Mutating a helical minibinder against a 2Fe-2S ferredoxin-like protein

The target is a 2Fe-2S ferredoxin-like protein from Alteromonadaceae, possibly one domain of a longer chain. The binding site is made of loops, with a cysteine-rich stretch bearing an exposed phenylalanine and a second stretch presenting leucine, tyrosine and glutamates. A 64-residue minibinder meets it with two helices.

Target sequence: MCDKECAFMIVVKSHGEFRQQTRKTILESLEVNNLEVHTSCREGFCGACRTKLNKGSVKYITEPLAYFEDDEILPCCCVATSDIEIELS

Starting binder: HRKRRILRRLIREFYRQLVRNVISIVRKLRKQGKSDREIKLMVIKVIIAMTEGFIRRVRKDVLQ

Every structure and outcome here is computed, so treat the effects on binding as plausible estimates that no experiment has checked. Each mutant is built on the incumbent, the best design so far, and compared with it. Mutations are always in the binder.

1. S24→N changes a helix 1 serine that hydrogen-bonds to the backbone of target L65 and packs against target Y67. Predicted affinity is essentially unchanged, so the starting design stays. Asparagine keeps both interactions, apparently serving as an equivalent small polar donor.

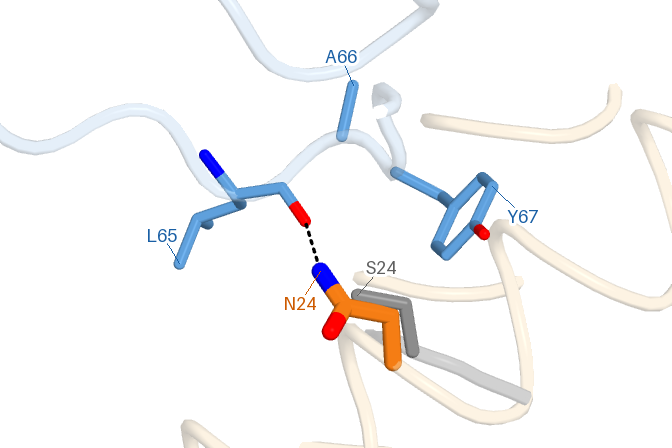
S24→N beside target L65, A66 and Y67, with the old side chain gray, the new one orange and target residues blue. The close-ups each come from a single predicted structure, whose polar contacts are dashed; only those that persist from model to model count as bonds in the text.

2. V46→A shortens a helix 2 valine that rests on target F45. Predicted affinity increases greatly, and this mutant becomes the incumbent. The alanine only grazes target F45 and C46, so its own contacts don't explain the gain. Perhaps the branched valine crowds the loop, and removing it lets the helix seat better.

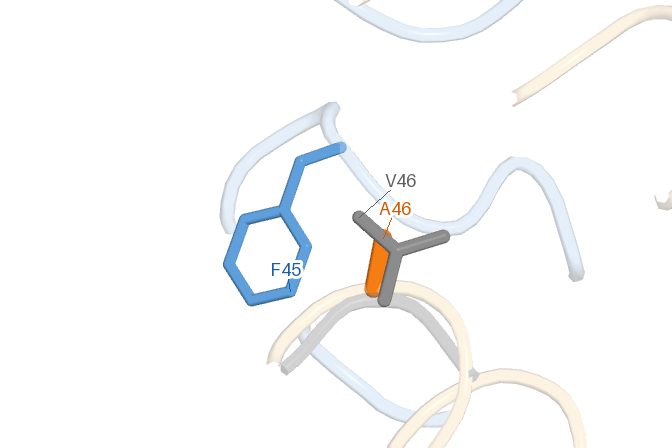
V46→A next to target F45.

3. R56→Q replaces a helix 2 arginine that, in the starting model, hydrogen-bonds to target S40 and the backbone of target T39. The mutant ranks level with the incumbent and is set aside. Glutamine hardly reaches target T39, which suggests that these hydrogen bonds are worth little, as is common where water competes for them.

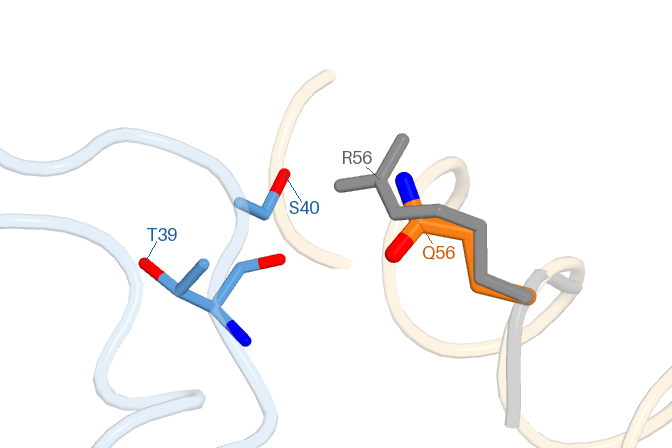
R56→Q with target T39 and S40.

4. A49→L enlarges a helix 2 alanine whose backbone hydrogen-bonds to target S40. This is computed to be strongly unfavorable, and the alanine stays. Leucine keeps that bond and packs on target C41 and F45, while binder A46 also settles against that ring, but binder N21 loses a hydrogen bond to target R50. The extra bulk probably wedges the binder out of position where its backbone runs close to the loop.

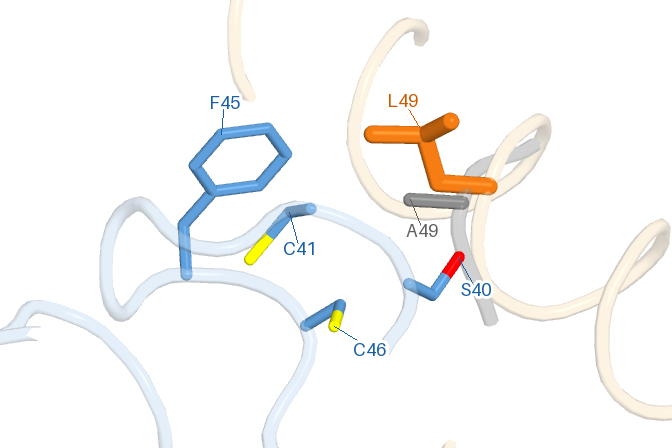
A49→L among target S40, C41, F45 and C46.

5. R57→N removes a helix 2 arginine that lies against target H38. The mutant underperforms in silico and is dropped. Asparagine makes only glancing contact with the histidine, so it is likely too short to supply the packing that arginine offers.

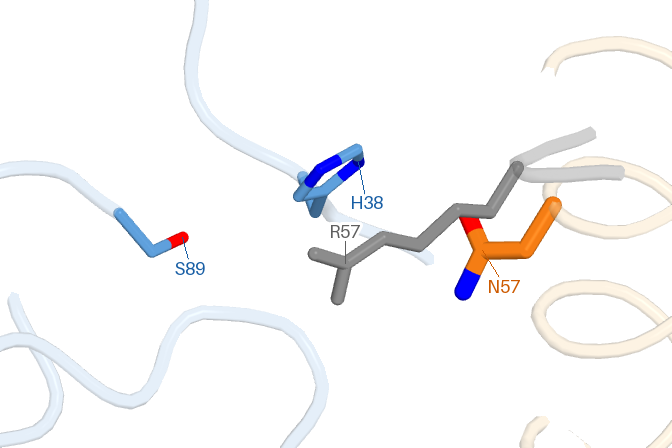
R57→N with target H38 and S89.

6. S24→V returns to the serine that bonds to the backbone of target L65 and touches target Y67. The change is expected to hurt and is not kept. Valine still packs on the tyrosine, but its side chain cannot hydrogen-bond. Since asparagine retains the bond and is tolerated, the missing polar group is the likely cause.

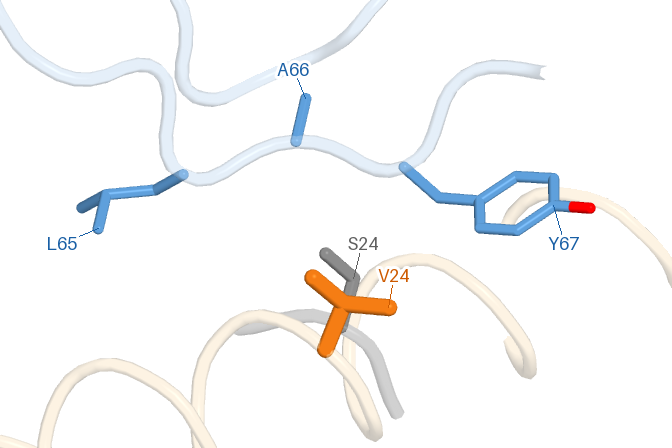
S24→V alongside target L65, A66 and Y67.

7. G53→D adds a side chain at a helix 2 glycine that only brushes target S40. Predicted affinity increases, and the new incumbent carries V46→A/G53→D. The aspartate packs on target A48, and contacts appear elsewhere: binder A49 packs on target C46, binder R57 hydrogen-bonds to the backbone of target A48, and binder Q32 to target E63. Aspartate forms no salt bridge with the target, so the benefit may come from filling a gap or steadying the helix at a flexible glycine.

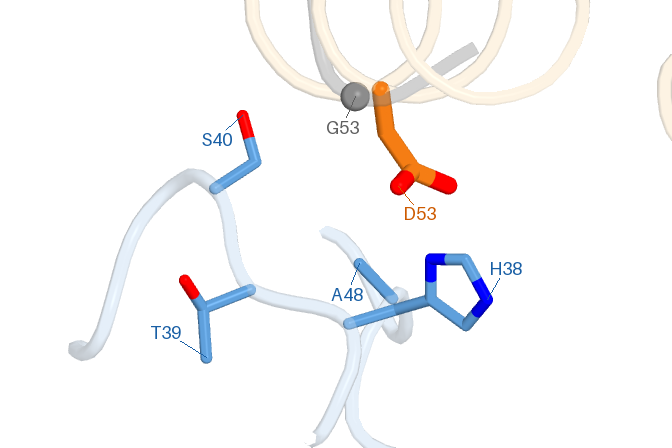
G53→D near target H38, T39, S40 and A48.

8. R20→K alters a helix 1 arginine that packs on target Y67 and forms a salt bridge with target E69. The ranking hardly moves, and the incumbent stands. Lysine reproduces both contacts, as one would expect of another long, positive side chain.

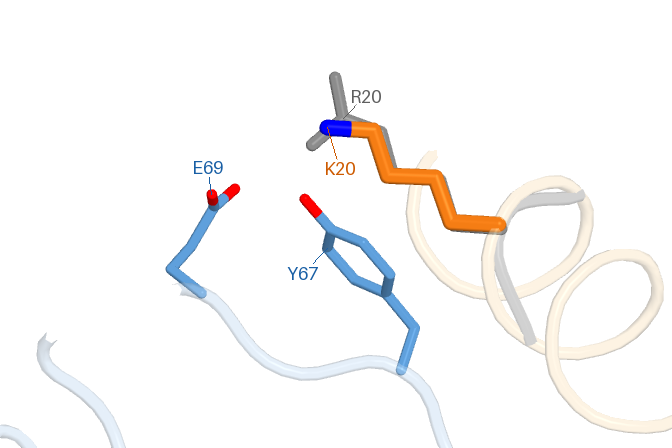
R20→K with target Y67 and E69.

9. Q17→R puts a charge in place of a helix 1 glutamine that packs on target R50 and hydrogen-bonds to it. The computed effect is neutral, so glutamine stays. The arginine still packs there and gains a salt bridge to target E72, but both it and binder R57 now sit near the like charge of target R50. Binder R20 loses its salt bridge, and binder N21 its bonds to target R50 and the backbone of target C46. Gains and losses may roughly cancel.

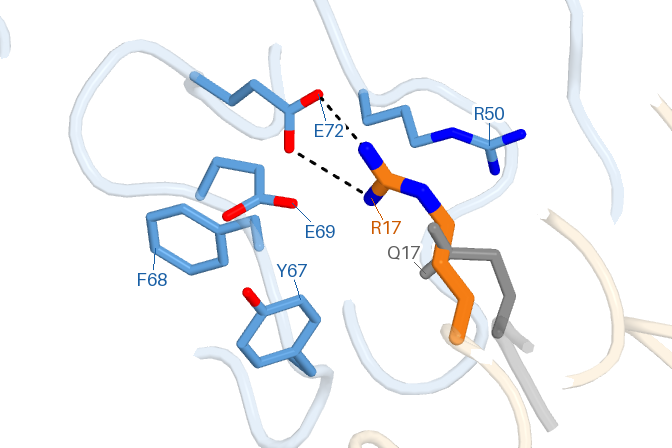
Q17→R amid target R50, Y67, F68, E69 and E72.

10. Q32→K changes the helix 1 glutamine that hydrogen-bonds to target E63. Predicted affinity holds steady, and the mutation is not adopted. Lysine turns the contact into a salt bridge, which may be worth no more once the cost of stripping water from both charges is paid.

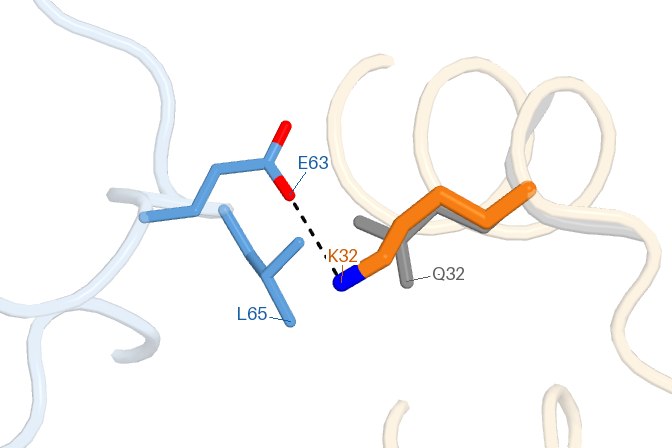
Q32→K beside target E63 and L65.

11. R16→Y swaps a helix 1 arginine that scarcely meets target E69. In silico the mutant matches the incumbent without displacing it. Tyrosine hydrogen-bonds to that glutamate, while binder R20 loses its salt bridge there and binder Q32 its bond to target E63. This looks like a trade of peripheral polar contacts.

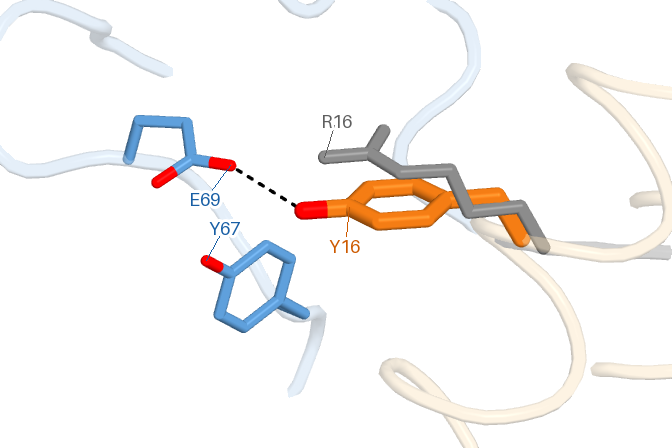
R16→Y with target Y67 and E69.

12. Q17→A trims the glutamine that packs and hydrogen-bonds against target R50. This is expected neither to help nor to hurt, and the incumbent remains. Alanine is nearly out of contact with the arginine, and binder Q32 again loses its bond to target E63. With glutamine, arginine and alanine ranking alike, position 17 seems to contribute little.

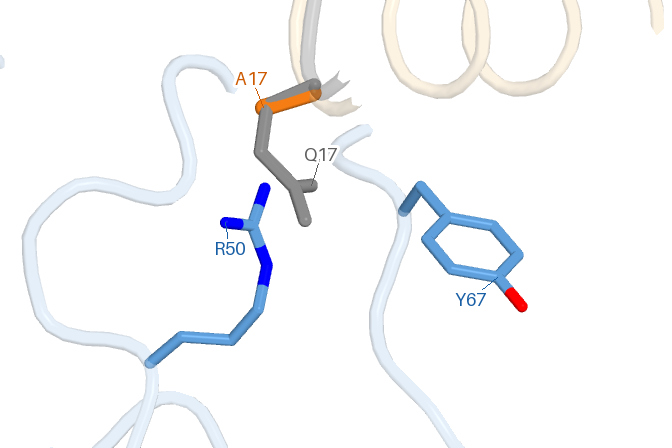
Q17→A near target R50 and Y67.

13. R20→V takes away the arginine that lies on target Y67 and pairs with target E69. Predicted affinity stays about the same, so the arginine is retained. Valine keeps the packing and gives up the salt bridge. All three residues seen here touch the tyrosine, so if anything matters at this position, it is probably that contact.

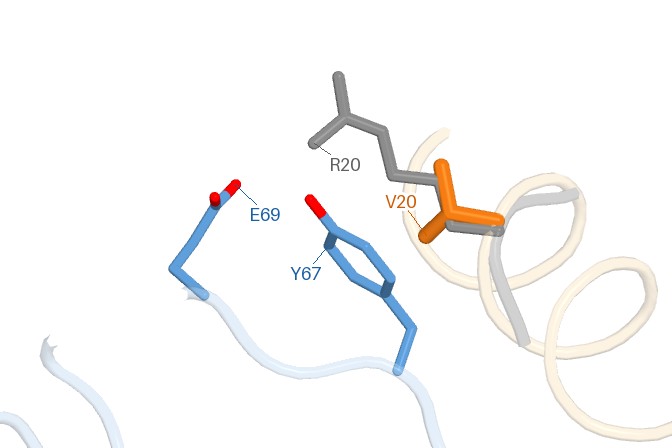
R20→V beside target Y67 and E69.

14. M42→L replaces a helix 2 methionine that spans target F45 and L65. The mutant ranks about equal and is not carried forward. Leucine holds on to the phenylalanine but loses target L65, while binder A46 packs more closely on the ring. Either hydrophobic side chain seems to cover this patch adequately.

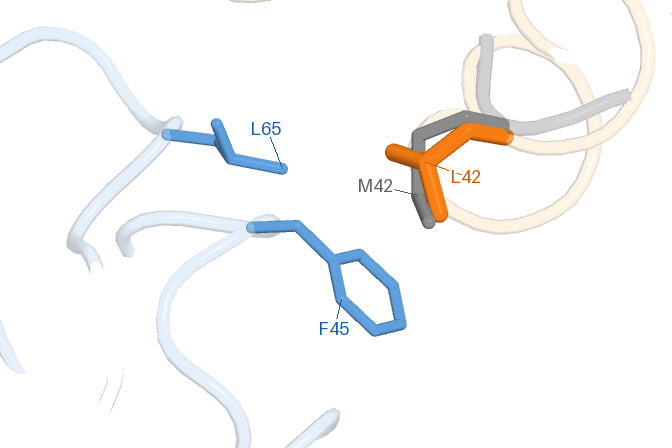
M42→L with target F45 and L65.

15. R56→K revisits an arginine that, in the incumbent, hydrogen-bonds to the backbone of target T39. No real change in affinity is predicted, and arginine stays. Lysine makes the same bond, though the earlier glutamine result suggests the bond is dispensable anyway.

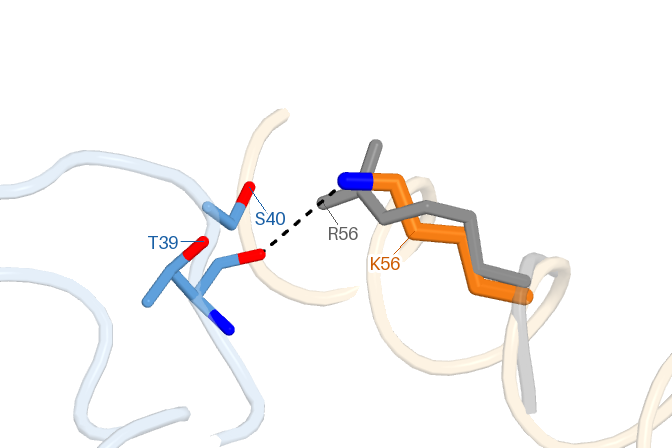
R56→K next to target T39 and S40.

16. K45→Q neutralizes a helix 2 lysine that packs against target F45. It is computed to make little difference, leaving the incumbent in place. Glutamine packs on the same ring, implying that the contact relies on the side chain's carbons and not its charge.

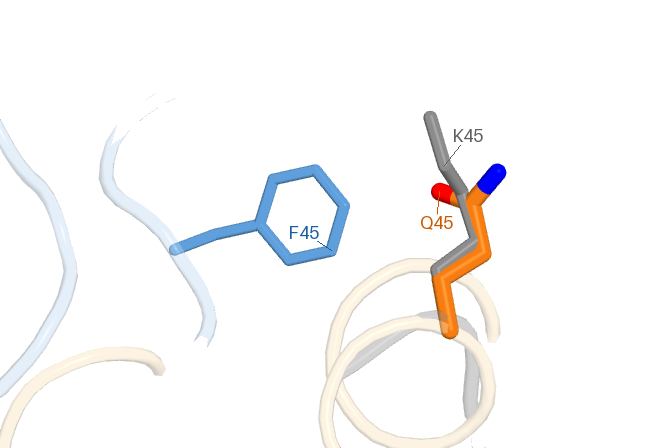
K45→Q against target F45.

The best design is V46→A/G53→D. It ranks far higher than the start, and its interface is predicted with confidence.

Final binder: HRKRRILRRLIREFYRQLVRNVISIVRKLRKQGKSDREIKLMVIKAIIAMTEDFIRRVRKDVLQ

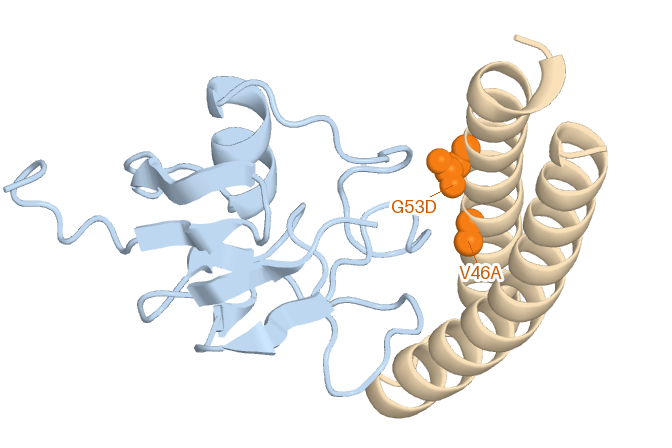
The final complex, with the target pale blue, the binder pale orange and the side chains that differ from the start as orange spheres.

The predictions favor a close fit of helix 2 against the target's cysteine-rich loop. Keep binder positions 46 and 49 small: alanine ranks far above valine at the first and leucine at the second, although the larger residues offer more packing. At 53, aspartate against target A48 is preferred to glycine. At 57, the models favor arginine's reach to target H38 over a short asparagine. Binder positions 42 and 45 cover target F45 and accept similar substitutes.

On helix 1, the predictions favor a small hydrogen-bond donor at 24, serine or asparagine, facing the backbone of target L65; avoid valine there. Binder N21, I25, K28, L29, M50 and K60 also make contacts in the model, but their importance is untested. Positions 16, 17, 20, 32 and 56 tolerate every substitution tried, and adding salt bridges from 17 or 32 brings no predicted gain.